# Side-chain changes in a nanobody against a bacterial protease

The target was a bacterial trypsin-like serine protease.

Target sequence: METMKIKVTKAEWDLRAKTKFLRVDGIVMVDSFDDEVIAEQDEDHAVNEKILTINIAINPSGGPKQRQPLPFHFVRMTDGCEPWTHIQAKDRSGTSVNYPITKISYA

Starting nanobody, numbered sequentially along the chain: QVQLQESGGGLVQPGGSLRLSCAASGFTFSESIMYWVRQAPEKGLEWVSTILEDPSDTYYKDSVKGRFTVSRDNAKNTLYLQMNSLKPEDAAQYYCATILYDPRNQKYRGQGTQVTVSS

The two are predicted to dock like this:
């Protein structure tokens, strides 16, 4: 039985507007459909200047327990010149995944 | 506005098959994660299956693995659930659902379609 805990599906740095955004989407395995999933940057983690670290937190709802994926979503404003090439998404158990950032600009 | 409409339910014998459809509108279907959930009488809402934007990325409740197949047709904005080897415990109202990414992370589902399994 394969145990996926976190999967990143998108990491895009949108440079097309005056205000520039980094957007990260994915899924995390939770115990209940009603659980709350929160994605926040870990600004205290200094592994590598090229890696933006995102903590995925799950607030249990107390609902019926059935292992299932729920989405997570992270967005932040940026200057557009930060050195990031990858994000790292991690949970409290120490599970982490790295994912490359795709820059999006006008052609 | 978000609209989800399920169809394809019915009465079937144990071991039979049904194919559910969910017609979607009011959001960008091809970029949305889609879910099948179900509810049996006197039970809470139960997750059945998830399909990501990439149709090859699918997830199933353990009890339906190998029997159910979720799929999507992004050109028709339609989600499907192929249910084979149906069991009495699969009888339920089946809903398609999505969670749209906005400040509220709103959950949407349709009115559902009834699946009845009887010998």
């Amino acid at each position: 039985m394969e145990t996926m805990k976190i999967k990143v599906t998108k990491a895009e740095w949108d440079l097309r507007a005056k205000t520039k955004f980094l957007r990260v989407d994915g899924i995390v395995m939770v115990d209940s459909f009603d659980d709350e999933v929160i994605a926040e940057q870990d600004e205290d983690h200094a592994v590598n200047e090229k890696i933006l670290t995102i903590n995925i937190a799950i607030n249990p709802s107390g609902g019926p327990k059935q292992r299932q994926p729920l989405p997570f979503h992270f967005v932040r404003m940026t200057d557009g010149c930060e050195p990031w090439t990858h994000i790292q998404a991690k949970d409290r158990s120490g599970t982490s995944v790295n994912y490359p950032i795709t820059k999006i600009s006008y052609a | 506005q978000v609209q989800l409409q399920e169809s394809g339910g019915g009465l079937v014998q144990p071991g039979g098959s049904l194919r559910l459809s969910c017609a979607a509108s009011g959001f960008t279907f091809s970029e949305s994660i889609m879910y099948w959930v179900r509810q049996a009488p006197e039970k809470g809402l139960e997750w059945v299956s998830t399909i990501l934007e990439d149709p090859s990325d699918t997830y199933y409740k353990d009890s339906v693995k190998g029997r159910f197949t979720v799929s999507r047709d992004n050109a028709k904005n339609t989600l499907y659930l192929q249910m084979n080897s149906l069991k009495p415990e699969d009888a339920a109202q089946y809903y398609c659902a999505t969670i749209l990414y906005d400040p509220r992370n709103q959950k949407y589902r349709g009115q559902g379609t009834q699946v009845t399994v009887s010998s």

Every structure and outcome below was predicted by computation, and none was measured.

## Round 1

Tyr101→Trp and Lys107→Tyr altered the binder's CDR3 loop, where Tyr101 lay against target Pro71 and His73 and Lys107 hydrogen-bonded to the backbone of target Phe33. Compared with the starting baseline, the pair was predicted to reduce affinity and was dropped. No reliable binding geometry emerged to explain why.

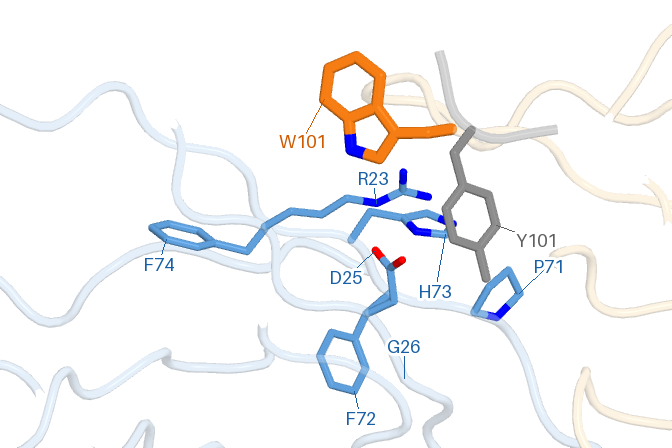
Tyr101→Trp near target Pro71 and His73, with the old side chain gray, the new one orange and target residues blue. In every panel, a dashed line is a polar contact in that particular model; the description keeps to bonds found in a majority of the models.

## Round 2

Tyr101→Asp removed the same ring, while Arg104→Lys replaced a residue without lasting target contact. Together they were computed to be neutral for binding and were not kept. Asp101 touched target His73 and formed a salt bridge with target Arg23, a gain perhaps offset by repulsion from target Asp25.

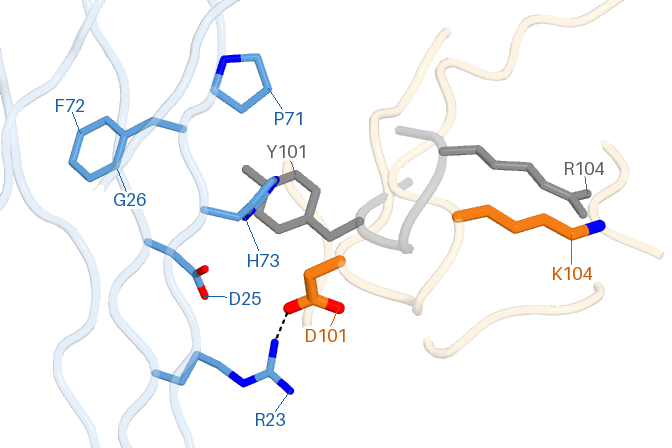
Tyr101→Asp and Arg104→Lys, with target Arg23, Asp25 and His73.

## Round 3

Thr50→Trp enlarged a CDR2 residue touching target Pro69, and Lys107→His replaced the hydrogen-bond donor to target Phe33. The pair seemed inconsequential for predicted binding, so the baseline stood. The binder shifted, with Trp50 meeting target Ile27 and Pro69, and His107 target Leu70 and Pro71. Its framework gained backbone hydrogen bonds to target Gln68 while its Tyr59 left target Ile27, suggesting an even trade.

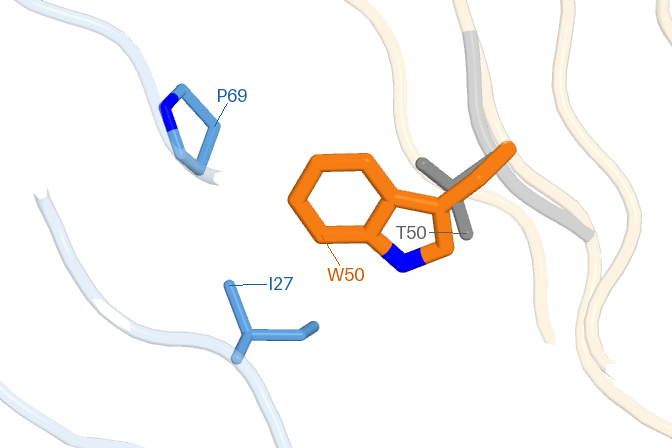
Thr50→Trp beside target Ile27 and Pro69, with the old binder overlaid on the new pose.

## Round 4

Tyr101→Met and Lys107→Asp again replaced the partners of target Pro71, His73 and Phe33. In a word, the prediction was worse, and both were discarded. Without a dependable model of the complex, neither could be singled out.

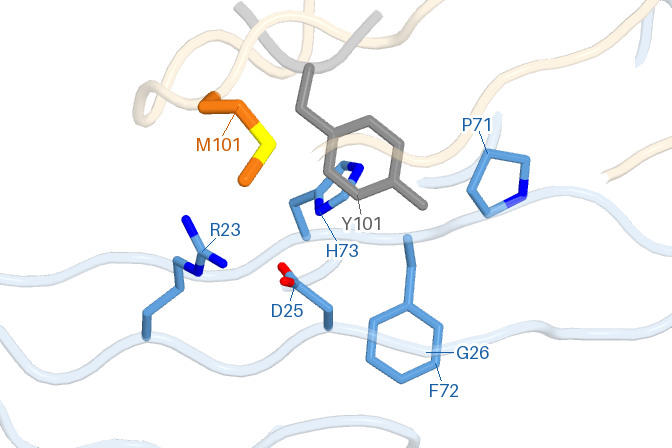
Tyr101→Met, with target Pro71 and His73.

## Round 5

Asp102→Gly removed a CDR3 side chain that had no stable target partner. According to the model, it likely enhanced binding, and it entered the baseline. Glycine had no stable partner either, but binder Ile33 now reached target Pro71, and binder Tyr35 reached target Phe33 and Leu70. The benefit was presumably indirect, perhaps through greater backbone freedom or the loss of a charge.

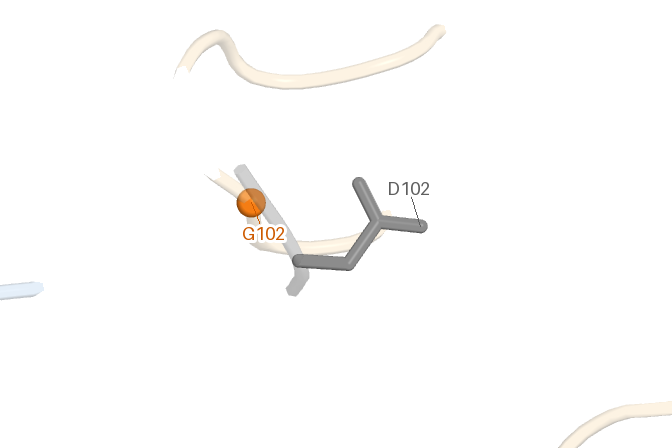
Asp102→Gly, with no target residue close enough to draw.

## Round 6

Thr50→Ile and Tyr101→Phe each removed a hydroxyl, the first beside target Pro69 and the second beside target Pro71 and His73. They were predicted to lower affinity relative to the baseline and were dropped. The binder's placement was too uncertain to supply a reason.

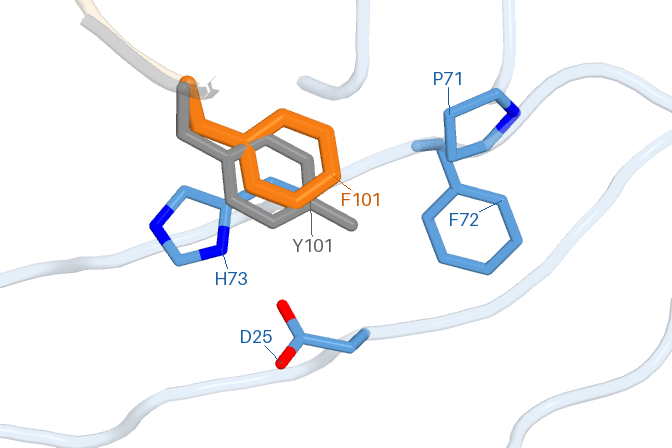
Tyr101→Phe, with target Pro71 and His73.

## Round 7

Tyr35→Asp replaced a CDR1 ring resting on target Phe33 and Leu70, and Asn105→Leu a residue grazing target Val37 and Pro71. They were a large setback for predicted binding and were rejected. No trustworthy complex resulted, though burying a carboxylate among nonpolar residues would plausibly be costly.

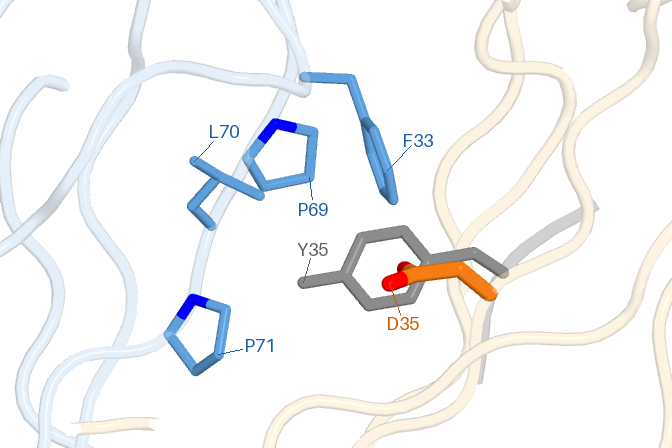
Tyr35→Asp, with target Phe33, Leu70 and Pro71.

## Round 8

Tyr35→Asp was next paired with Lys107→Met, replacing a lysine that bonded to the target's Phe33 backbone and Asp34 carboxylate. This appeared strongly unfavorable to modelled binding, and the baseline stayed. The geometry was again unresolved. Two large losses cast suspicion on the shared aspartate, although it was never tested alone.

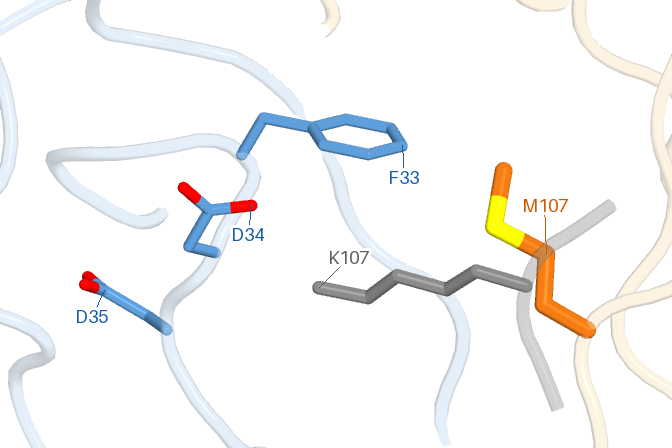
Lys107→Met, with target Phe33 and Asp34.

## Round 9

Ala97→Leu and Ile99→Phe enlarged two CDR3 residues, the first just brushing target Phe33 and the second touching target Pro71. The computed verdict was better, and both were kept. Leu97 pressed against target Phe33, while Phe99 covered target Phe33, Leu70 and Pro71, probably filling this hydrophobic patch more completely. Binder Tyr35 left target Leu70 and hydrogen-bonded to the backbone of target Pro69.

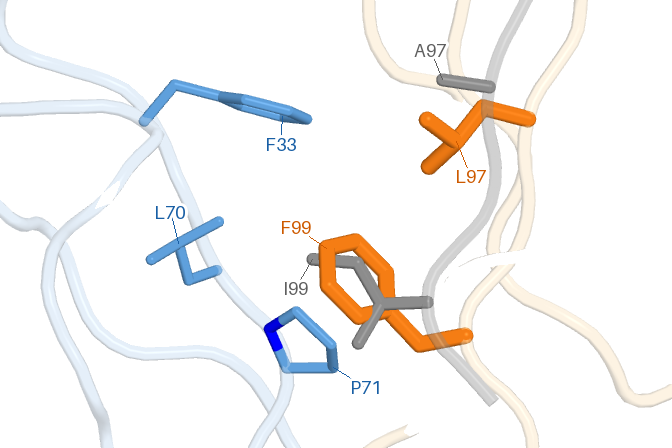
Ala97→Leu and Ile99→Phe, with target Phe33, Leu70 and Pro71.

## Round 10

Glu31→Asp shortened a residue with no persistent contact, and Glu53→Gln neutralized one skimming target Thr9. The model indicated that they likely strengthened binding, and both joined the baseline. Asp31 formed a salt bridge with target Lys10, and Gln53 a hydrogen bond with target Thr9. Either polar match could have contributed.

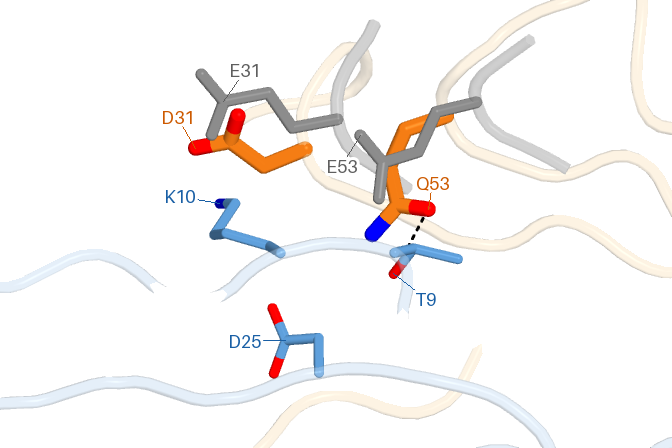
Glu31→Asp and Glu53→Gln, with target Thr9, Lys10 and Asp25.

## Round 11

Tyr59→Arg replaced a ring lying on target Met4, Ile27 and Pro69, while Leu97→Tyr enlarged a partner of target Phe33. Against the baseline, affinity was predicted to fall, and neither was retained. Tyr97 still met target Phe33, but Arg59 lost the nonpolar contacts and approached target Lys7, probably adding repulsion.

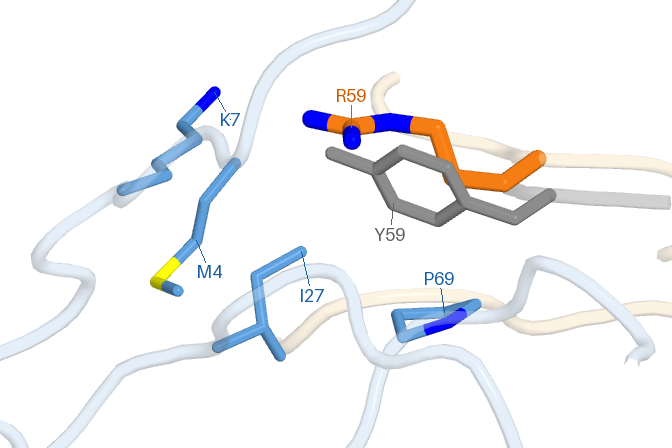
Tyr59→Arg, with target Met4, Lys7, Ile27 and Pro69.

## Round 12

Tyr35→Phe removed the hydroxyl bonded to target Pro69, and Tyr59→Met replaced the ring on target Met4, Ile27 and Pro69. In this binder they improved predicted binding and were carried forward. Phe35 rested on target Pro69 and Pro71, while Met59 kept its predecessor's three partners and added target Met29. A closer nonpolar fit may have outweighed the lost hydrogen bond.

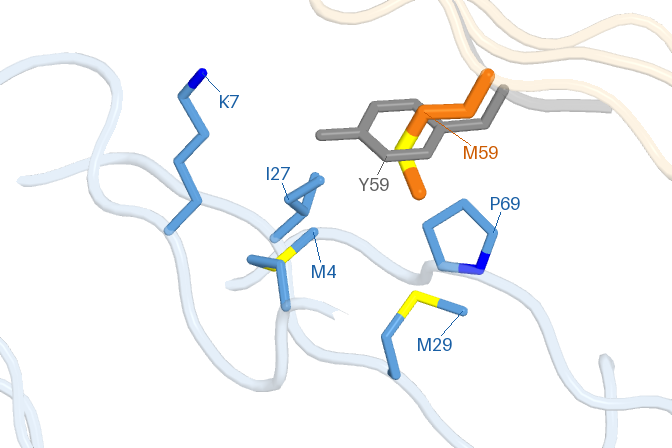
Tyr59→Met, with target Met4, Ile27, Met29 and Pro69.

## Round 13

Tyr101→Phe and Pro103→Gly altered residues that now only grazed target His73 and Ile38, respectively. They seemed to matter little for computed binding and were not adopted. Phe101 settled against target His73 while Gly103 lacked a partner, small differences that may have cancelled.

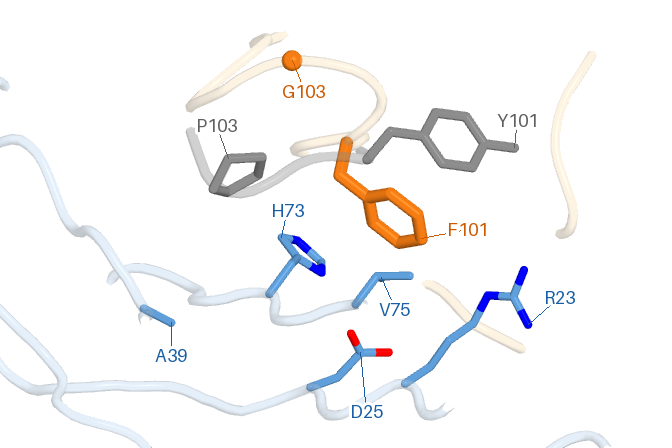
Tyr101→Phe and Pro103→Gly, with target Arg23 and His73.

## Round 14

Leu52→Gly removed a side chain contacting target Lys7 and Ile27, and Lys107→Val replaced one engaging target Phe33 and Asp34. Put simply, the prediction was worse, and the baseline held. Neither new residue maintained target contact, and binder Met59 lost target Met29 and Pro69. Reduced packing and the missing salt bridge probably outweighed new bonds between binder Asp31 and target Arg23.

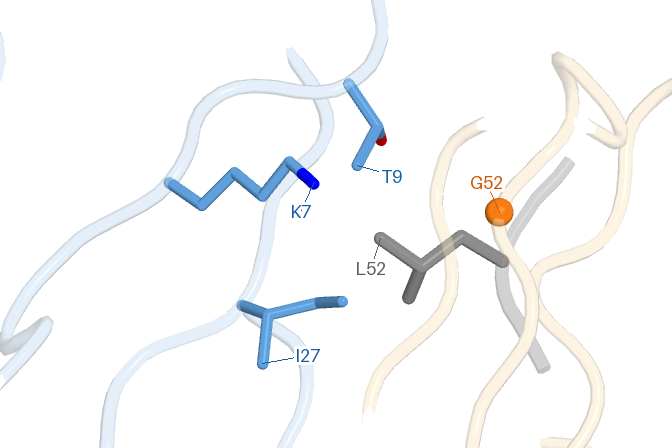
Leu52→Gly, with target Lys7, Thr9 and Ile27.

## Round 15

Phe35→Met replaced the ring on target Pro69 and Pro71, and Leu52→His the leucine on target Lys7 and Ile27. By the model's account, they likely diminished binding greatly, and both were rejected. Met35 retained only target Pro71, His52 exchanged target Ile27 for Thr9, and binder Thr50 lost target Pro69. The nonpolar center apparently loosened in several places at once.

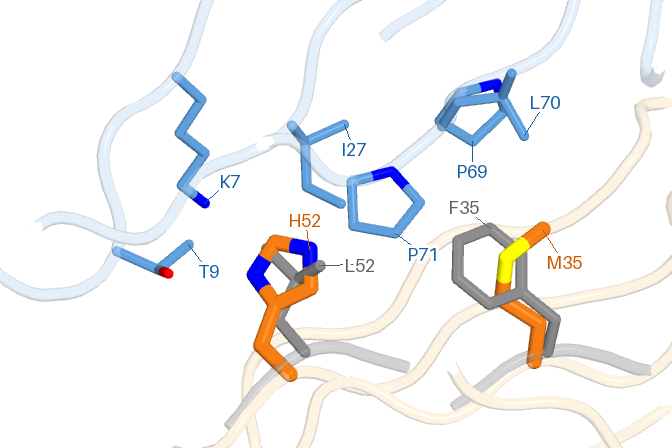
Phe35→Met and Leu52→His, with target Thr9, Ile27, Pro69 and Pro71.

## Round 16

Asp31→Gln replaced the salt-bridge partner of target Lys10, and Gly102→His a residue marginally touching target His73. They were predicted to preserve affinity, leaving the baseline unchanged. Gln31 merely brushed target Lys10 and His102 found no consistent partner, suggesting that neither the salt bridge nor glycine's flexibility was essential.

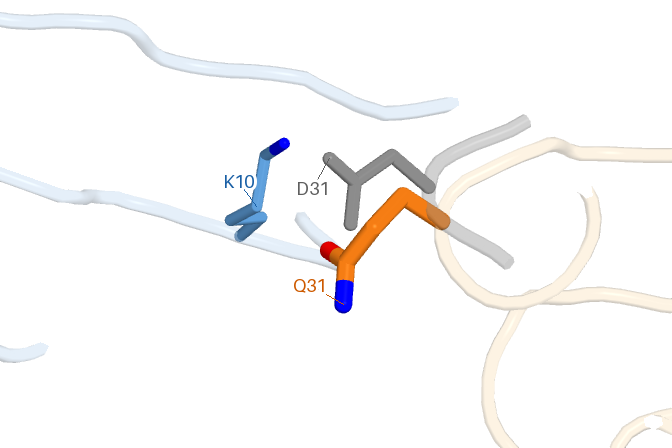
Asp31→Gln beside target Lys10.

## What the predictions favored

The best design arose in round 12 and was predicted to bind far better than the start. It carried Glu31→Asp, Tyr35→Phe, Glu53→Gln, Tyr59→Met, Ala97→Leu, Ile99→Phe and Asp102→Gly.

Final sequence: QVQLQESGGGLVQPGGSLRLSCAASGFTFSDSIMFWVRQAPEKGLEWVSTILQDPSDTMYKDSVKGRFTVSRDNAKNTLYLQMNSLKPEDAAQYYCLTFLYGPRNQKYRGQGTQVTVSS

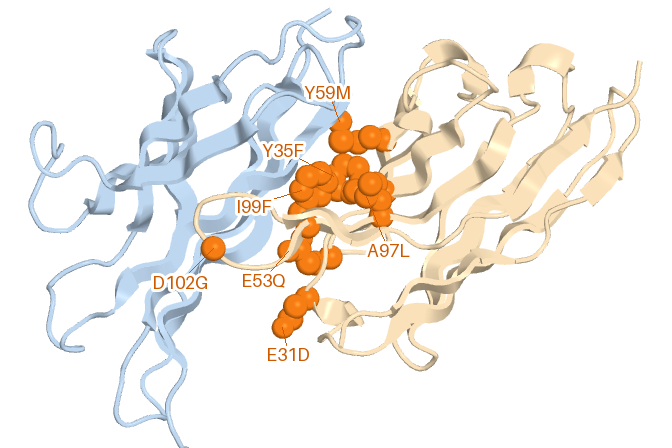
The final complex, with the target pale blue, the binder pale orange and the changed side chains as orange spheres.

The predictions favored nonpolar cover for two target patches. Target Phe33, Leu70 and Pro71 suited a binder with aromatic rings at 35 and 99 and leucine at 97. Target Met4, Ile27, Met29 and Pro69 suited flexible methionine at binder position 59, supported by leucine at 52. Around these patches, binder Gln53, Asp57, Arg104 and Lys107 supplied polar partners for target Thr9, Lys7, Glu36 and Asp34, respectively. Binder position 102 fared better without aspartate.

Because most changes came in pairs, individual warnings remained inferences. The predictions argued against aspartate or methionine at binder position 35, glycine or histidine at 52, and a positive charge at 59 beside target Lys7. They also favored keeping binder Lys107, whose replacement never accompanied an improvement.